Engineer: The target is a thioredoxin family protein from unclassified Haladaptatus.

Target sequence: MTVTLKDFYADWCGPCKTQDPILDELEEDWGDVSFEKVNVDEEQDIANEYQVRSLPTLIIENDDGVVERFVGVTQREDIEAALEKASA

Starting binder sequence: MVERLEELIRLLREIIRTGDEDLASQFKKEFVAWGKDLAEETENEELKDNLEALQYEVYQVLYVDKAYSSESEEAYELLRSMEDFLEELKAQ

A model of the two together, with the target as the first chain:
Amino acid sequence: MTVTLKDFYADWCGPCKTQDPILDELEEDWGDVSFEKVNVDEEQDIANEYQVRSLPTLIIENDDGVVERFVGVTQREDIEAALEKASA
Amino acid sequence: MVERLEELIRLLREIIRTGDEDLASQFKKEFVAWGKDLAEETENEELKDNLEALQYEVYQVLYVDKAYSSESEEAYELLRSMEDFLEELKAQ
């Protein structure tokens, strides 16, 4: 099961900067998860595909599809629960 | 910075008038570059906060809603927001 966390952000997004260190720490602990950053100014088609209307948005998905979507700054504990669910 | 924003405003008027997706794409690239340059240049925190609000409005109107037609109230509201920001920038 391939698990991906997509972090939808923009350089001008203040709350996205708050989210960054939380994701950096998670990436150190979750080496089997692919952490992808999606700059909505550069990847408009991808942002539209996932219907990202607000930033930051985190989408956790696996081979079966989207497992969880978080809008706004999301704490480590909630993200980890979704990663465990996606890995099962 | 003022002259670049004036050109962006003129481009937005043309986008609203024509609905041209290529012009909208050009506007997005130039607006992102201009906004980044302004944020790096200024030490005025209130101006940076107002810029971020404008950047969110551009994202909503042009990326999410894709409201660039002459029938779009959102497009005209964005145009007014850009004109208001221009006046703030000129006052620097």
């Amino acid at each position: 099961m391939t698990v991906t966390l997509k972090d939808f952000y923009a350089d001008w997004c203040g709350p996205c900067k708050t989210q960054d260190p939380i994701l950096d720490e998670l990436e150190e602990d979750w080496g089997d998860v692919s952490f992808e950053k999606v700059n909505v100014d550069e990847e408009q088609d991808i942002a539209n595909e996932y219907q990202v209307r607000s930033l930051p948005t985190l989408i956790i998905e696996n081979d079966d599809g989207v497992v969880e979507r978080f809008v706004g700054v999301t704490q480590r504990e909630d993200i980890e629960a979704a990663l465990e669910k996606a890995s099962a | 910075m003022v002259e670049r924003l004036e050109e962006l405003i003129r481009l937005l008027r043309e986008i609203i008038r024509t609905g041209d997706e290529d012009l909208a794409s050009q506007f997005k690239k130039e607006f992102v570059a201009w906004g980044k340059d302004l944020a790096e240049e200024t030490e005025n925190e209130e101006l940076k906060d107002n810029l971020e609000a404008l950047q969110y409005e551009v994202y909503q109107v042009l990326y999410v809603d894709k409201a660039y037609s002459s029938e779009s109230e959102e497009a005209y509201e964005l145009l007014r927001s850009m004109e208001d920001f221009l006046e703030e920038l000129k006052a620097q």

Analyst: All structures and outcomes here are computed rather than measured, with each effect judged by comparing predicted interfaces.

Engineer: The first step changes the binder's Tyr59 to Met and Asp65 to Asn. What happens?

Analyst: The pair is predicted to be very harmful. Tyr59 lay against the target's Trp12 and Val40 and hydrogen-bonded to its Val52 backbone, while Asp65 formed a salt bridge with target Arg53. Afterwards the binder cannot be placed reliably. Losing the aromatic side chain, the negative charge or both could be responsible.

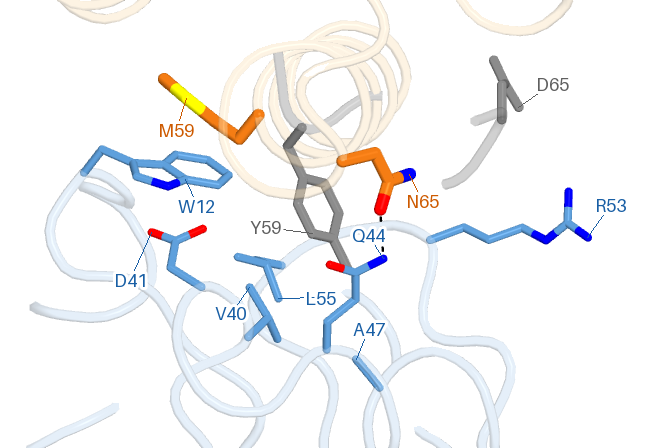
Tyr59 to Met and Asp65 to Asn, with old side chains in gray, new ones in orange and target residues, including Trp12, Val40 and Arg53, in blue. Each close-up shows one of several predicted models, with close polar atoms joined by dashes; some don't hold up in repeat predictions, and the text doesn't count them.

Engineer: Back on the starting sequence, what about Gln55 to Arg with Tyr56 to Phe?

Analyst: This is predicted to be severely damaging. Both original residues rested on the target's Trp12, and the variant has no dependable docked position. It adds a positive charge and removes a hydroxyl at once, so neither replacement can be blamed alone.

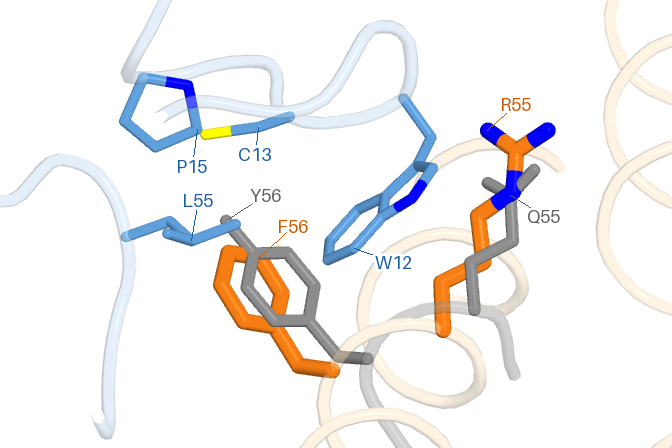
Gln55 to Arg and Tyr56 to Phe, near target Trp12, Cys13, Pro15 and Leu55.

Engineer: And Gln55 to His on its own?

Analyst: That is predicted to be very helpful, and it becomes the parent sequence for the next step. Like glutamine, histidine sits against the target's Trp12. The partner is unchanged, so the explanation is an inference: a compact, flat imidazole may fit the indole better than a flexible amide side chain does.

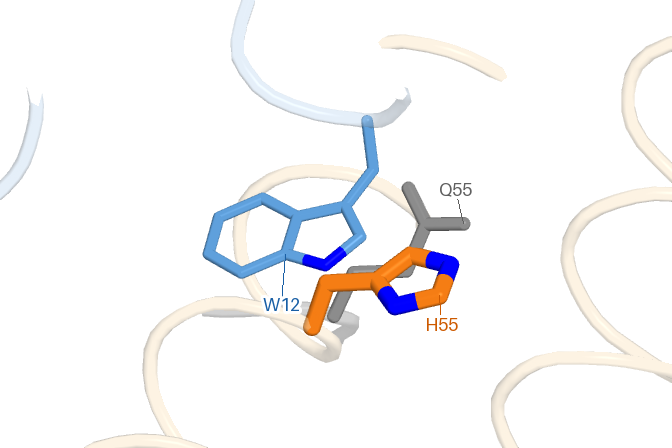
Gln55 to His, beside target Trp12.

Engineer: What does Glu21 to Asp do in the binder's second helix?

Analyst: It is predicted to be harmless, with essentially no change. Neither residue keeps up a contact with the target, and the shorter side chain retains the charge. The parent sequence keeps Glu21.

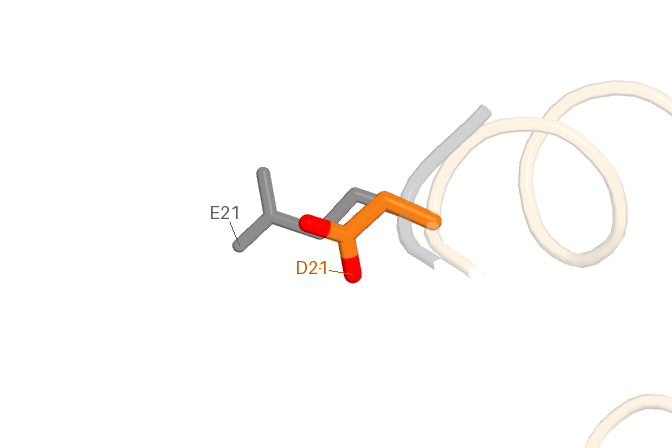
Glu21 to Asp, with no target residue near enough to draw.

Engineer: How about Val32 to Ala in that helix, with Lys66 to Glu in a loop?

Analyst: Together they are predicted to be harmful, so neither is kept. Val32 nestled against the target's Asp41, which alanine hardly reaches. Binder position 66 only grazes target Asn48 with either side chain. Lost packing is a plausible cause, though the charge reversal may also matter.

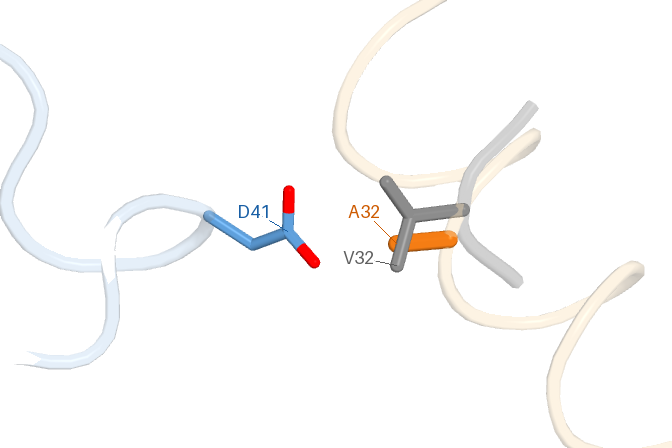
Val32 to Ala, beside target Asp41.

Engineer: In the binder's third helix, what comes of Glu52 to Asn?

Analyst: The replacement is predicted to be highly damaging. Glu52 hydrogen-bonded to the backbone of the target's Gly14, and with asparagine no convincing complex emerges. The new side chain is shorter and neutral, so it may lack the reach or the charge for that bond. Glu52 stays.

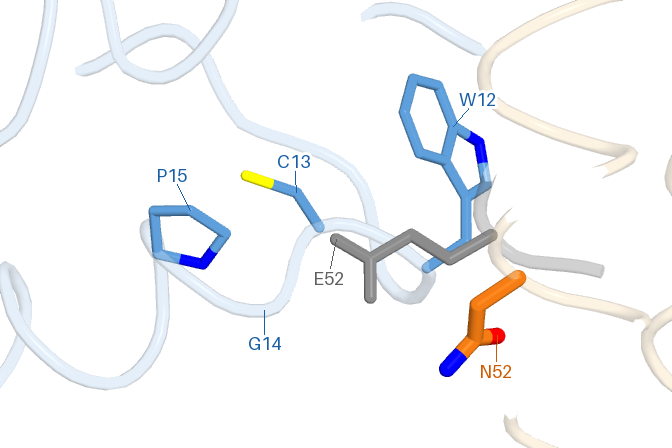
Glu52 to Asn, near target Trp12, Cys13, Gly14 and Pro15.

Engineer: Suppose the binder takes His55 to Tyr and Val64 to Trp.

Analyst: That combination is predicted to be very harmful and is dropped. Tyr55 still lies on the target's Trp12. Trp64 keeps valine's contact with target Arg53, adding one with Ser54 and a hydrogen bond to the Val52 backbone. Meanwhile the binder's Tyr59 loses its own bond to that backbone and its packing with target Val40 and Arg53, bonding to Asp41 instead. Either larger ring may be displacing Tyr59, so a local gain in contacts can come at a neighbor's expense.

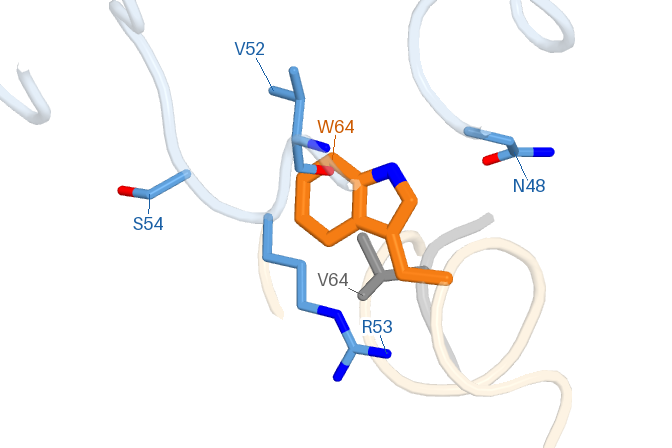
Val64 to Trp, near target Asn48, Val52, Arg53 and Ser54.

Engineer: What about Asn44 to Asp in a binder loop, together with His55 to Gln?

Analyst: This step is predicted to be strongly damaging, and the parent sequence stands. The loop position has no lasting target contact in either form, and Gln55 meets the target's Trp12 as histidine did. Since the step undoes the large gain from histidine alone, position 55 is the likelier cause.

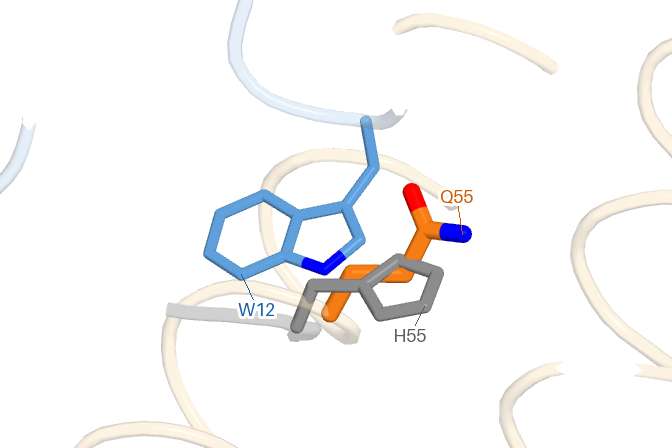
His55 to Gln, beside target Trp12.

Engineer: How does the binder fare with Lys28 to Gly and Tyr56 to Val?

Analyst: The pair is predicted to be tolerated, leaving things about level, and is not carried forward. In this parent sequence Lys28 only brushes the target's Gln44, and glycine loses that touch. Valine maintains tyrosine's contact with target Trp12, while the binder's Tyr63 loses a hydrogen bond to target Asp41. A smaller hydrophobic residue seems adequate at 56, at least in this pairing.

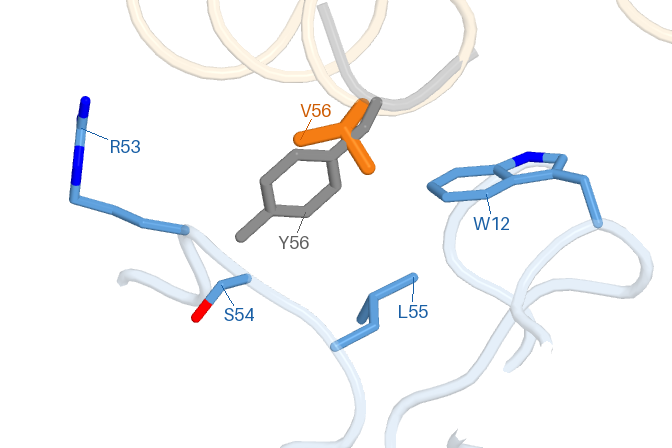
Tyr56 to Val, near target Trp12, Arg53, Ser54 and Leu55.

Engineer: What follows from changing the binder's Glu52 to Asp?

Analyst: It is predicted to be very harmful, so glutamate remains. Where Glu52 bonded to the target's Gly14 backbone, the variant has no trustworthy placement at all. Aspartate keeps the charge but is one methylene shorter, which suggests that the carboxylate needs glutamate's full reach.

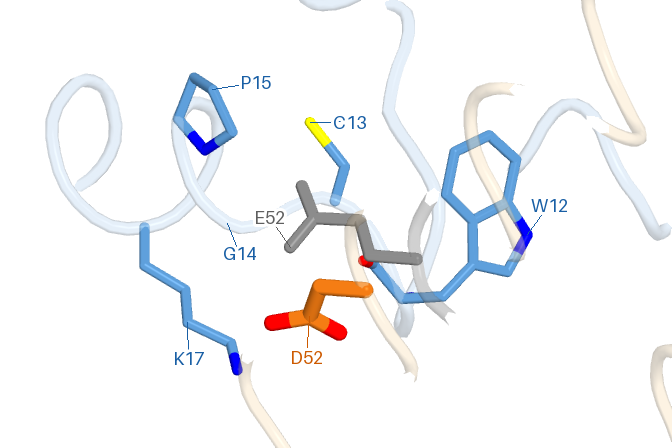
Glu52 to Asp, near target Trp12, Cys13, Gly14, Pro15 and Lys17.

Engineer: Next are Ala39 to Asp and Tyr56 to Trp in the binder. What is the result?

Analyst: They are predicted to be advantageous, and both enter the parent sequence. Tyr56 touched the target's Trp12, whereas Trp56 spreads across its Trp12, Cys13 and Leu55, although binder Tyr59 gives up packing with target Arg53. Position 39 makes no consistent contact before or after. The broad indole probably covers this hydrophobic patch better, but the step does not separate the two replacements.

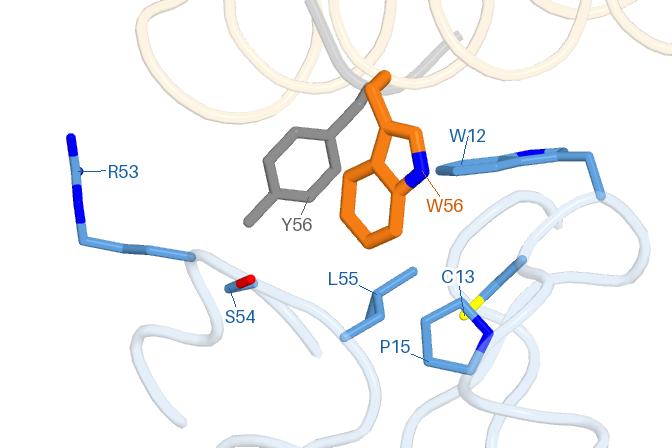
Tyr56 to Trp, with target residues including Trp12, Cys13 and Leu55.

Engineer: And the binder's Val32 to Tyr with Val64 to Trp?

Analyst: Those are predicted to be severely damaging, and both valines stay. Tyr32 still leans on the target's Asp41. Where Val64 met only target Arg53, Trp64 contacts Arg53, Ser54 and Leu55 and forms hydrogen bonds with the Val52 backbone and Arg53. However, binder Lys28 loses a hydrogen bond to target Gln44, and binder Tyr59 again trades its Val52 bond for one to Asp41. Both steps containing Trp64 show that trade, hinting at competition with Tyr59, though neither isolates it.

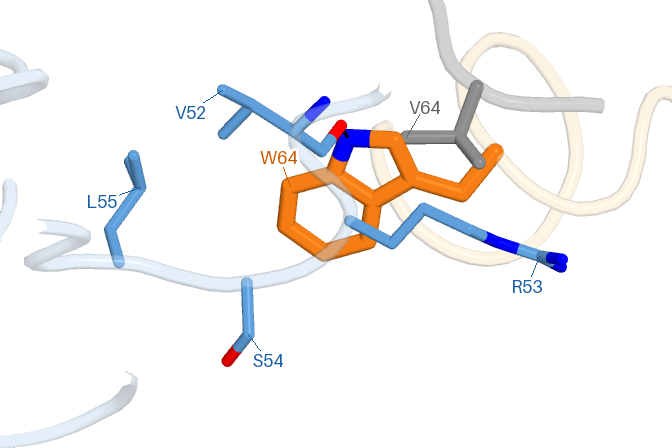
Val64 to Trp, near target Val52, Arg53, Ser54 and Leu55.

Engineer: What does the binder's Lys28 to Arg do?

Analyst: Arginine is predicted to be helpful and joins the parent sequence. Lysine hydrogen-bonded to the target's Gln44. Arginine lies against that residue, bonds to the Val40 backbone and forms a salt bridge with Asp41. Its guanidinium group can engage several acceptors at once, which likely explains the gain. Elsewhere, binder Tyr59 picks up target Leu55 and releases the Val52 backbone, and binder Tyr63 leaves target Gln44.

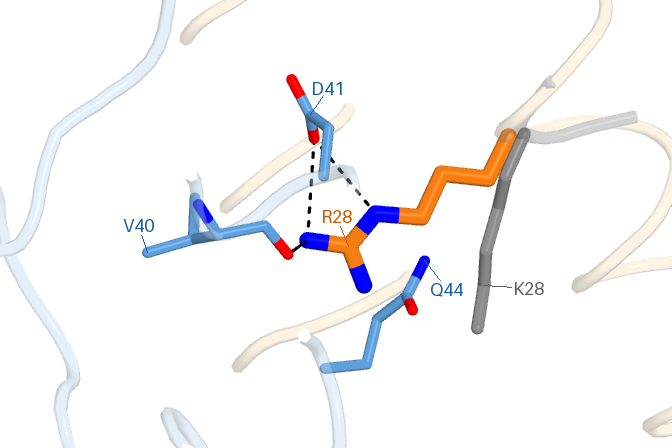
Lys28 to Arg, near target Val40, Asp41 and Gln44.

Engineer: On this parent sequence, how does Glu52 to Asp turn out?

Analyst: Once more it is predicted to be highly harmful and is discarded. Glutamate held the target's Gly14 backbone, and aspartate leaves the binder without a credible docking arrangement. The contacts added by Arg28 and Trp56 apparently cannot compensate for the shorter reach.

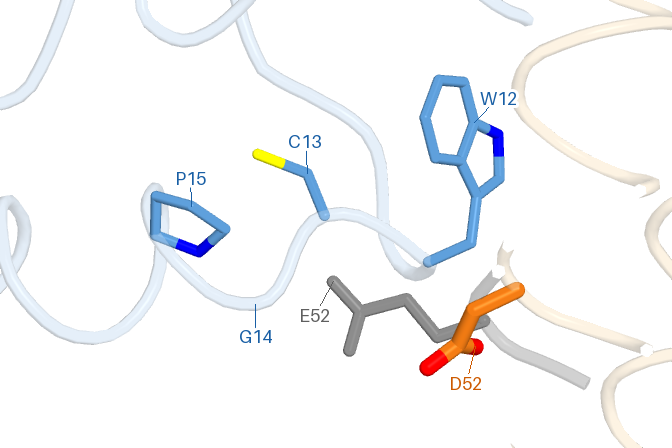
Glu52 to Asp, near target Trp12, Cys13, Gly14 and Pro15.

Engineer: What about the binder's Trp56 to Phe?

Analyst: That is predicted to be damaging, so tryptophan is retained. Phenylalanine keeps the target's Trp12 and Cys13 but touches Pro15 in place of Leu55. Binder Tyr59 also loses Leu55 while regaining its bond to the target's Val52 backbone, and binder Val32 comes away from target Asp41. This single replacement supports the idea that the larger ring spans the patch better.

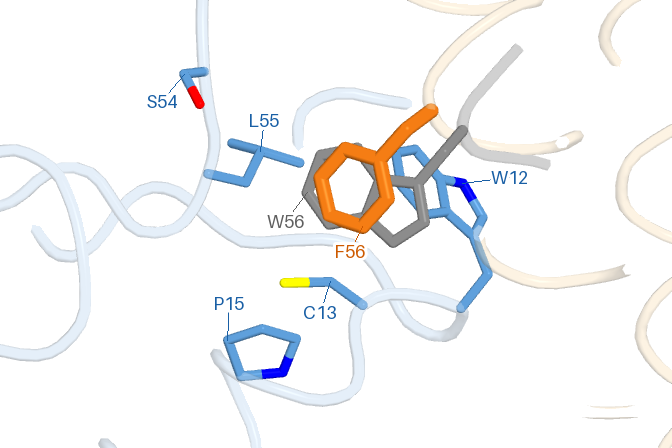
Trp56 to Phe, near target Trp12, Cys13, Pro15, Ser54 and Leu55.

Engineer: How do His55 to Phe and Val64 to Ile affect the binder?

Analyst: They are predicted to be harmful, and neither is adopted. Position 55 still rests on the target's Trp12 and position 64 on its Arg53, so the contacts do not explain the decline.

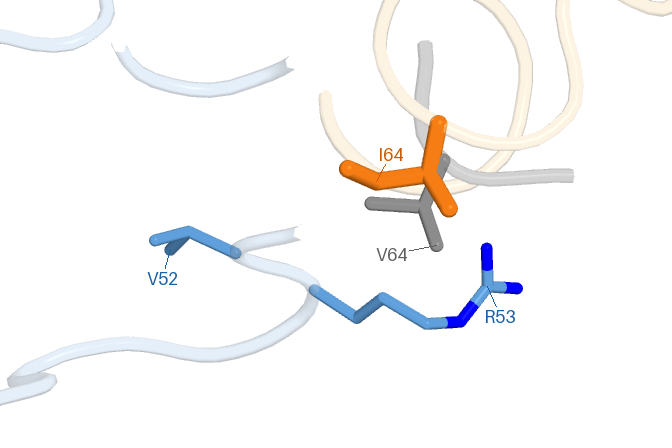
Val64 to Ile, near target Val52 and Arg53.

Engineer: Which design comes out best overall?

Analyst: It carries Lys28 to Arg, Ala39 to Asp, Gln55 to His and Tyr56 to Trp. Its interface is confidently modelled and is predicted to be far better than the starting one.

Final binder sequence: MVERLEELIRLLREIIRTGDEDLASQFRKEFVAWGKDLDEETENEELKDNLEALHWEVYQVLYVDKAYSSESEEAYELLRSMEDFLEELKAQ

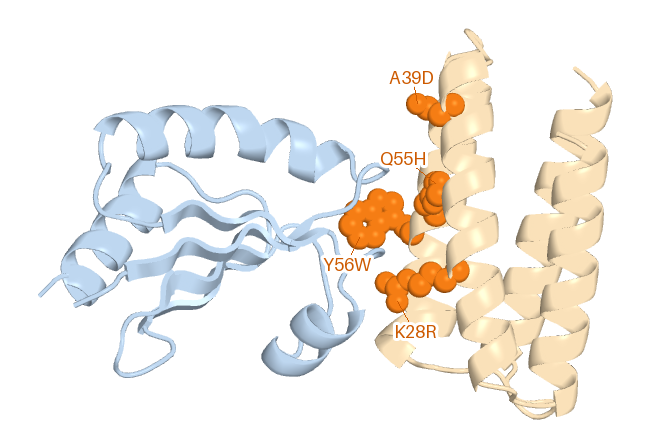
The whole final complex, with the target in pale blue, the binder in pale orange and side chains that differ from the start as orange spheres.

Engineer: So what does this target want from a binder?

Analyst: The predictions favor a cluster of rings around the target's Trp12, supplied by the binder's third helix. Histidine does best at 55, tryptophan at 56 extends to target Cys13 and Leu55, and Tyr59 covers target Trp12 and Leu55. They strongly favor glutamate at 52, reaching the target's Gly14 backbone.

On the second helix they favor arginine at 28, engaging target Val40, Asp41 and Gln44, with Val32 against Asp41. At the target's Arg53, the favored design keeps a compact Val64 and an acidic Asp65.

The predictions argue against shortening Glu52, returning to glutamine at 55 or shrinking Trp56 to phenylalanine. They also disfavor arginine or larger rings at 55, extra bulk at 64, resizing Val32 and replacing Tyr59 and Asp65, though that evidence comes from paired replacements. New contacts alone do not ensure better predicted binding, particularly when they disturb existing ones.